The target is peptidyl-tRNA hydrolase from Caudoviricetes.

Target sequence: MEKPVLKYKCYILLREDLEMPQGKFAVQVGHGIDQAWSKYLEYKNSSNTNDIIAVSNFEDWVSEGRRKIVLRLKDEDHMNKIKEKIQSNSTEPYFVHDIFDYGFNFFDGLTQTGLIIYPTQCEISAVKRLRCW

Starting nanobody, numbered sequentially along the chain: EVQLLESGGGLVQPGGSLRLSCAASGRTSSINDMAWFRQAPGKERELVSEIWDTGITNYADSVKGRFTISRDNSKNTLYLQMNSLKPEDTAVYYCNADTKSNGVIIDYWGQGTLVTVSS

Computed backbone of the complex, before any changes:
Amino acid sequence: MEKPVLKYKCYILLREDLEMPQGKFAVQVGHGIDQAWSKYLEYKNSSNTNDIIAVSNFEDWVSEGRRKIVLRLKDEDHMNKIKEKIQSNSTEPYFVHDIFDYGFNFFDGLTQTGLIIYPTQCEISAVKRLRCW
Amino acid sequence: EVQLLESGGGLVQPGGSLRLSCAASGRTSSINDMAWFRQAPGKERELVSEIWDTGITNYADSVKGRFTISRDNSKNTLYLQMNSLKPEDTAVYYCNADTKSNGVIIDYWGQGTLVTVSS
């Protein structure tokens, strides 16, 4: 049997410049996924058409195997440019959210470590040229 | 369909300059973002610089301050001004463009142009 064609993916974009140790890096992926589930629950309580689509996308993503793609952001400036490009694309309905770490152990206080893009089958031009981790 | 053709590569001494060009033809009205990549022998292809449809640019750390990307949409041409060239800049440089139509993104690549930085 040929490999299935996976339509849905969840992009997790993490800052390379923070030089996170392996364990801290792994925790940021967890923070991003926690955010995605929190948004799913929020959207389930909504009758907004875009939110109904978001619920369906998430549930299809789950049934498909929850594929995640972790990509590199160079630094804070690059992260901000990428976020703005994602938000300004009016033809591709996807949701981008900030990933924060409270900074108790490695960082000196609250730090934005990256971005998460809620599960989607849309192709996203802003992440196309980002390197994988 | 989009076709990309690079030019301007050659042999140059360290500290020298080159300007690469990439002429786009075909269905150029659908071009969204453009970029330069490079590949040195035995290495993976890497992003050098990109320029978005909005004019926003990004650079690899290794070339920042030395290379300048620009595009002329009236000529459908992408440029890379390379100054203060170093031997580690030696590579085949590739033009890349993506097109976006009805949510579909398609990549196009040129044949590449060789840049050699050597004394």

All structures and binding outcomes here are computational predictions, and none has been measured.

The first mutation is N32D in the binder's CDR1, where the asparagine grazes the target's K85 and S125. With this change, binding would probably be compromised. D32 forms a salt bridge with target K81, but the nanobody docks differently, so the new charge pair may come at the expense of the original fit.

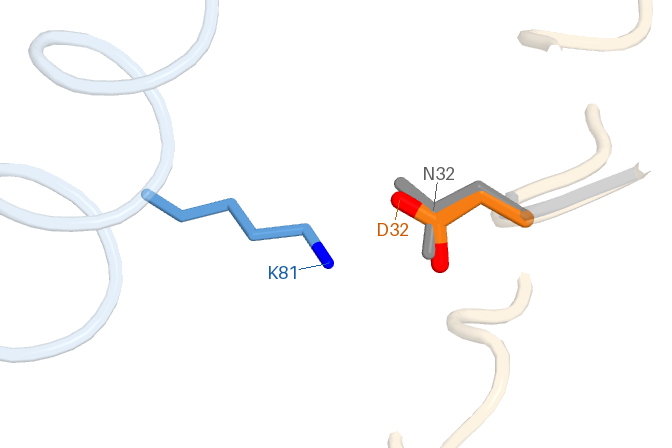
N32D near target K81, with the old binder laid onto the new pose (old side chain gray, new one orange, target residues blue). Only one of the repeated predictions is pictured each time, with dashes for its possible hydrogen bonds; the text counts only contacts that most of the models share.

Next is D98N in CDR3, where the aspartate packs against the target's K128 and forms a salt bridge with its R129. Predicted binding worsens. N98 only brushes S125 and R129, and the binder's D33, A35 and E50 also lose contacts with R129. Despite new hydrogen bonds elsewhere, the charge seems needed to seat this arginine.

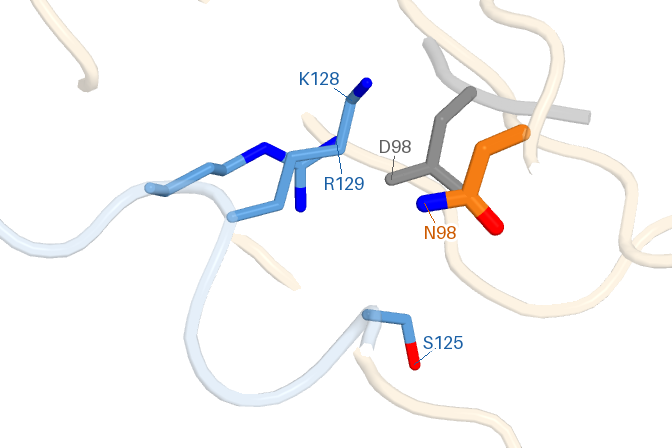
D98N with target S125, K128 and R129.

W52 in CDR2 lies against the target's helical residues K81, I82 and K85. For W52F, we'd expect much weaker binding than the parent's. No reliable pose emerges, perhaps because the smaller ring cannot cover the same surface.

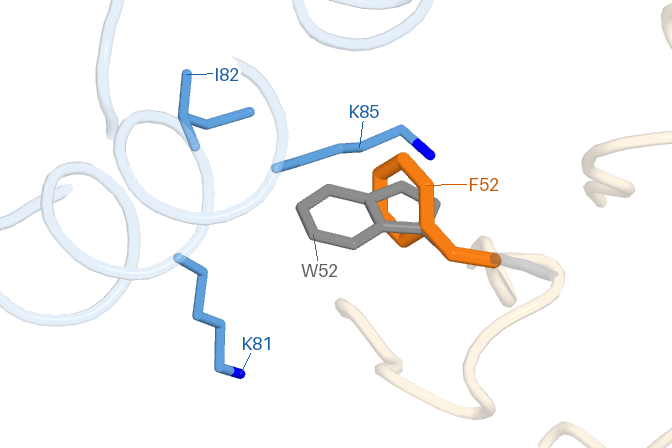
W52F laid onto the parent's pose, with target K81, I82 and K85.

A97 in CDR3 makes only glancing contact with target R129. If it became leucine (A97L), binding would probably improve, and this mutant becomes the parent. L97 is just as peripheral, and the binder's D33 and E50 lose their salt bridges to R129, so the contacts do not explain the gain.

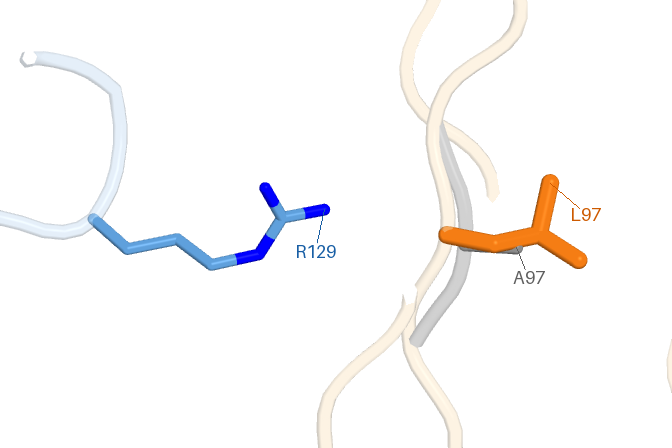
A97L with target R129.

Now consider I105E in CDR3, replacing an isoleucine that rests on the target's E123, I124, S125 and K128. Predicted binding falls sharply, and the complex cannot be modelled with confidence. Glutamate likely gives up nonpolar packing while bringing a like charge toward E123.

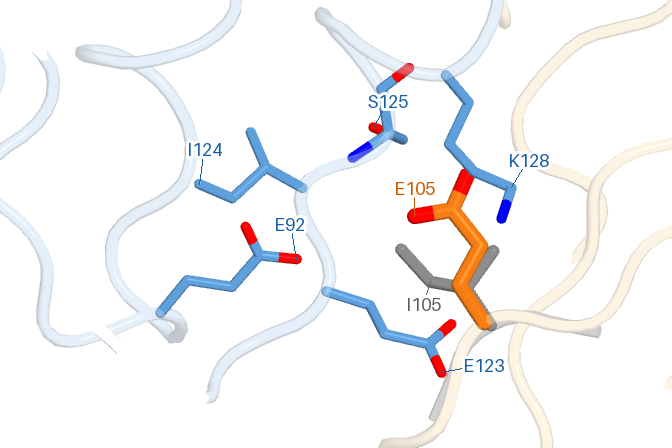
I105E laid onto the parent's pose, with target E92, E123, I124, S125 and K128.

I56 in CDR2 packs against target K81. For I56S, we'd expect binding on par with the parent's, and the parent is kept. Serine hardly reaches K81, suggesting that this packing contributes little.

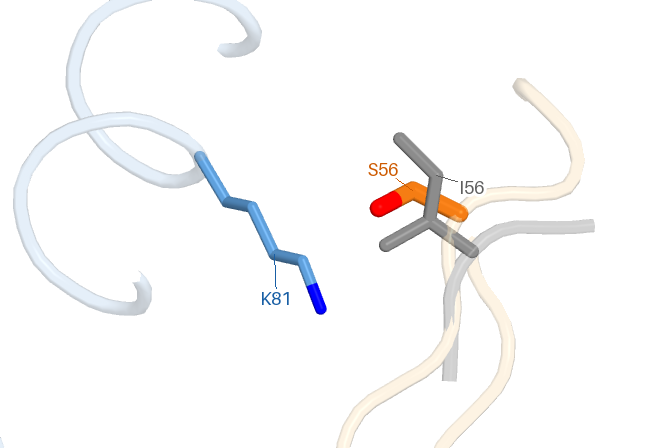
I56S with target K81.

The next mutant pairs N58Q with L97S. N58 in CDR2 hydrogen-bonds to target K81, while L97 skims R129. With both changes, binding would probably be severely compromised. The pose shifts: Q58 lies against target K74, S97 has no steady contact, and the binder's D33, A35 and E50 rearrange their contacts around R129. Undoing the helpful leucine may contribute, but the two effects cannot be separated.

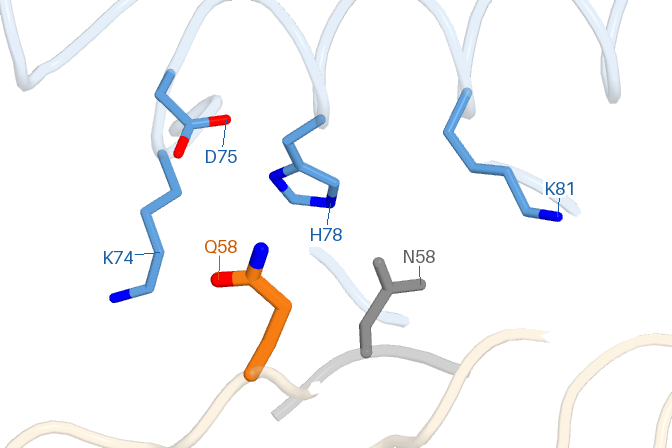
N58Q with target K74, D75, H78 and K81.

D53W in CDR2 replaces an aspartate that, in this parent, only grazes target K85. Modelled binding worsens greatly, with no dependable pose. A bulky ring may not fit here, and it also removes a negative charge near the lysine.

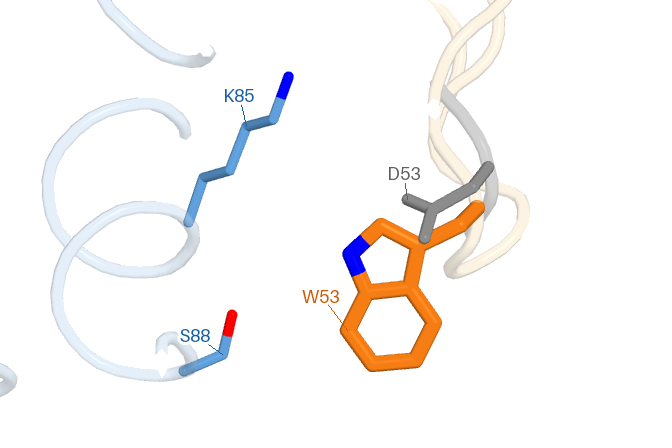
D53W with target K85 and S88.

N32K and K100L come together, in CDR1 and CDR3, where the old residues lightly touch the target's S125 and N89, respectively. We'd expect binding far weaker than the parent's. Neither new side chain keeps a steady contact. Adding a lysine opposite this basic surface could be unfavorable, though neither mutation is tested alone.

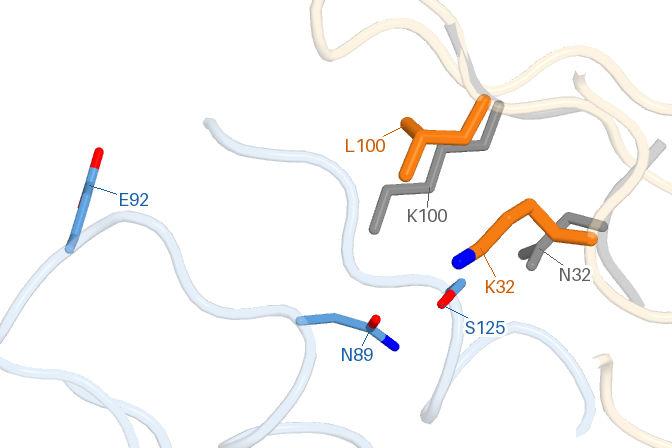
K100L and N32K with target N89, E92 and S125.

D98E lengthens the CDR3 side chain that forms a salt bridge with target R129. If it were made, binding would probably suffer badly. No convincing pose is found even though the charge is retained, which suggests that the carboxylate's exact placement matters.

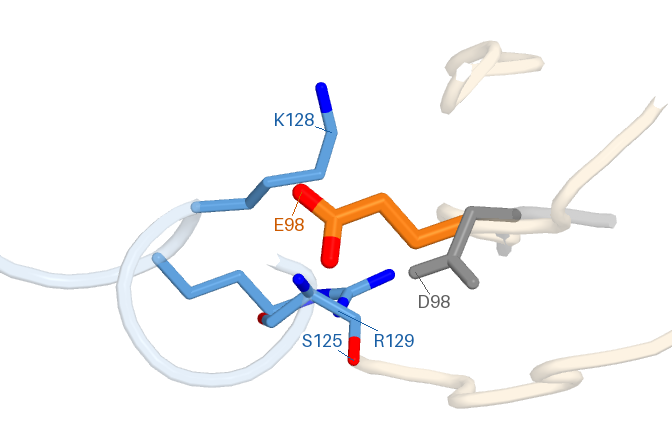
D98E laid onto the parent's pose, with target S125, K128 and R129.

In CDR1, D33I replaces a residue that makes a salt bridge to target K85 and a backbone hydrogen bond to R129. Predicted binding drops steeply, and the docking becomes uncertain. Isoleucine can supply neither interaction through its side chain, so this spot seems to need a polar, probably acidic, residue.

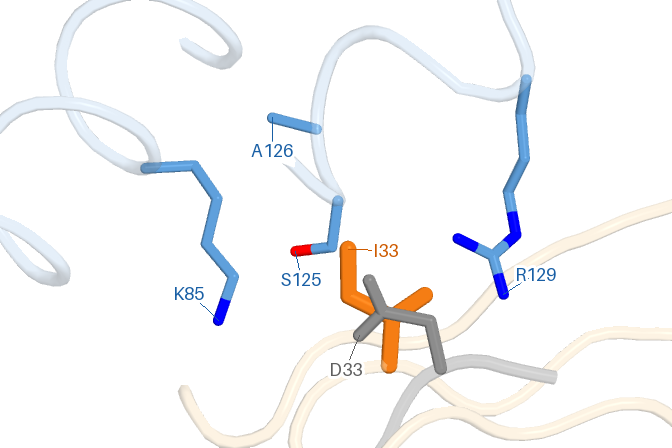
D33I with target K85, S125, A126 and R129.

Y59W and I105L are made together. Y59 in CDR2 has a backbone hydrogen bond with target K74, and I105 covers the target's E123, I124, S125 and K128. We'd expect binding to match the parent's, so neither is carried forward. W59 keeps the hydrogen bond, and L105 keeps most of the packing and hydrogen-bonds to E123 through the backbone. Both swaps appear to preserve the essential chemistry.

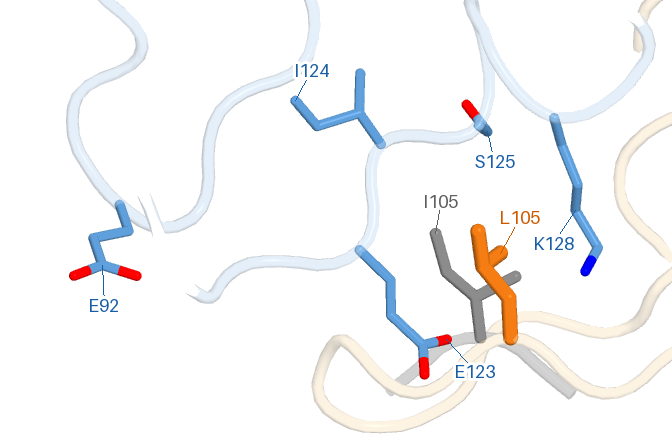
I105L with target E92, E123, I124, S125 and K128.

D98Q again alters the binder's salt-bridge partner for target R129. With this mutation, binding would probably weaken. Q98 only skims S125, K128 and R129. The binder's E50 regains a salt bridge to R129, but both it and A35 lose their packing there. As with asparagine, a neutral amide seems a poor substitute.

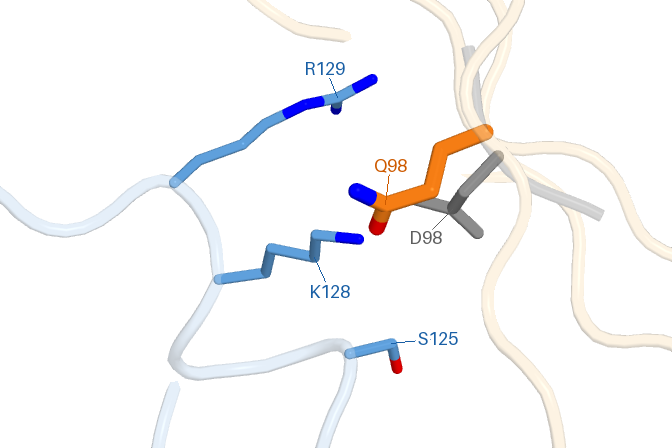
D98Q with target S125, K128 and R129.

D53P and D107E change aspartates in CDR2 and CDR3, the first grazing target K85 and the second K128 and R129. Predicted binding worsens markedly. P53 has no steady contact, while E107 packs against K128 and the binder's D33 regains its bridge to R129. Proline may distort CDR2, but the pairing leaves the cause open.

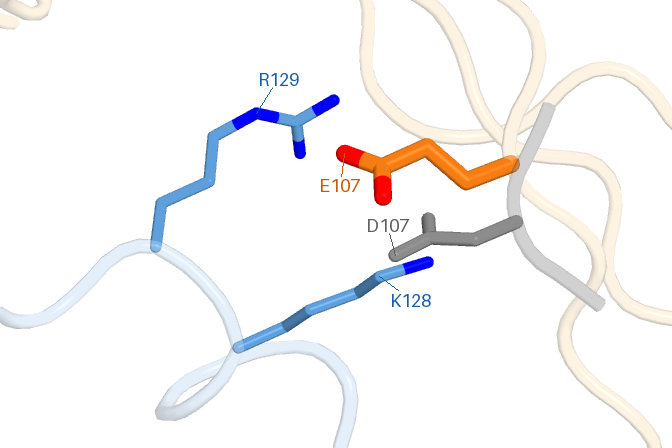
D107E with target K128 and R129.

T57L is combined with D98G. T57 in CDR2 has a backbone hydrogen bond with target K81, and D98 pairs with R129. We'd expect much weaker binding than the parent's. The pose is unresolved. Losing D98 is a plausible cause given the other mutants there, so little can be concluded about T57L.

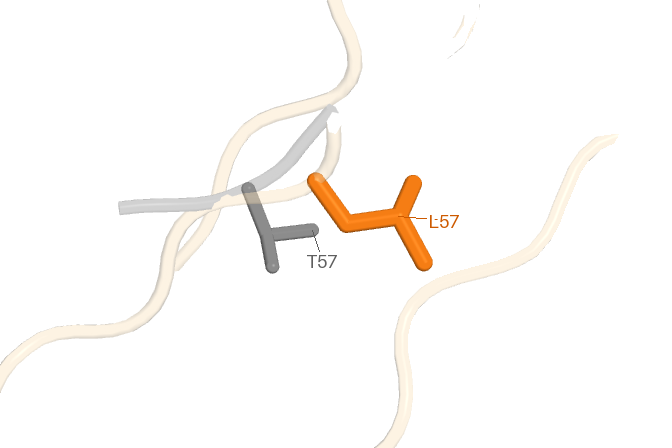
T57L, with no target residue close enough to draw.

N58I replaces the CDR2 asparagine that hydrogen-bonds to target K81. If it were made, binding would probably improve, and this mutant becomes the parent, retaining L97. I58 packs against target H78. Nonpolar contact with this helix may be worth more than a hydrogen bond for which water competes.

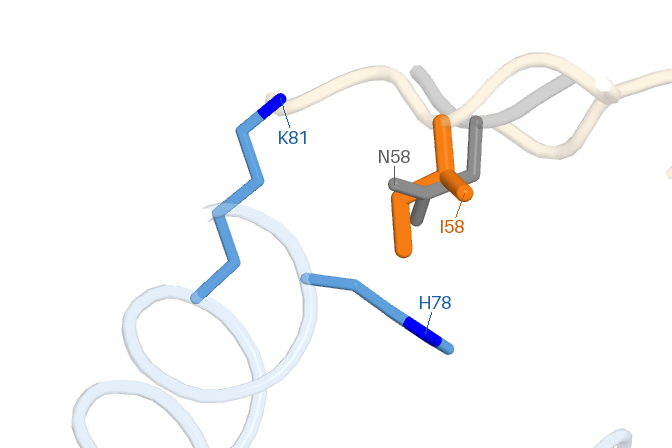
N58I with target H78 and K81.

Y59I and D107L alter CDR2 and CDR3, where Y59 now only brushes target K74 and D107 grazes K128 and R129. Predicted binding improves, and both are kept. I59 remains marginal, L107 packs against K128, and I58 extends its packing to K81. The lysines' hydrocarbon stems likely suit these aliphatic partners, although neither mutation can be credited alone.

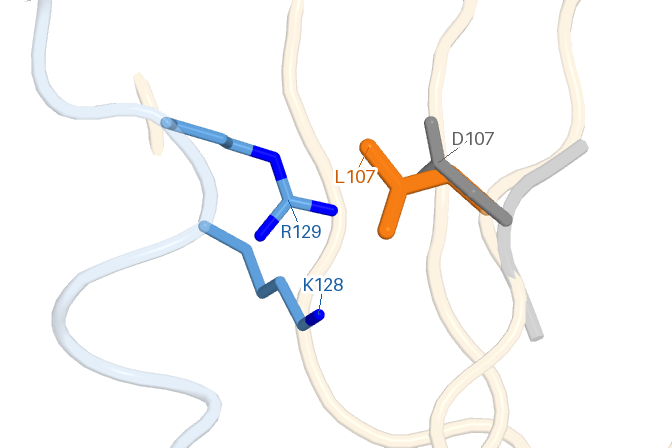
D107L with target K128 and R129.

The best design carries N58I, Y59I, A97L and D107L. It has a confidently modelled interface and is predicted to bind far better than the starting nanobody.

Final sequence: EVQLLESGGGLVQPGGSLRLSCAASGRTSSINDMAWFRQAPGKERELVSEIWDTGITIIADSVKGRFTISRDNSKNTLYLQMNSLKPEDTAVYYCNLDTKSNGVIILYWGQGTLVTVSS

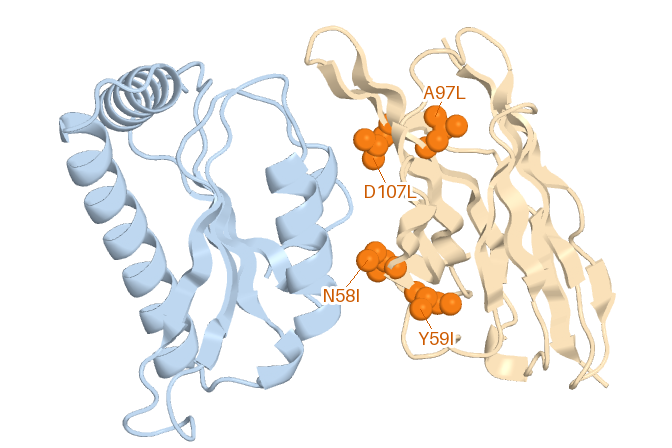
The final complex, with the target pale blue, the binder pale orange and side chains that differ from the start as orange spheres.

The predictions favor a binder that meets this basic surface with precisely placed acids. Target R129 is central: in the final model it forms salt bridges with the binder's D98 and E50, hydrogen-bonds with N96 and packs against F37. Position 98 favors aspartate over both amides and the longer glutamate. The binder's D33 pairs with target K85, and D61 with K74.

Around those charges, the predictions favor nonpolar packing: tryptophan at binder position 52 against target K81, I82 and K85, isoleucine at 58 against H78 and K81, and isoleucine or probably leucine at 105 against the E123 to K128 stretch. Leucine at 107 may help against K128, leucine at 97 is favored for unclear reasons, and positions 56 and 59 appear tolerant. The predictions argue against shrinking W52, placing an acid at 32 or 105, putting a bulky ring at 53, and trading away the aspartates at 33 and 98.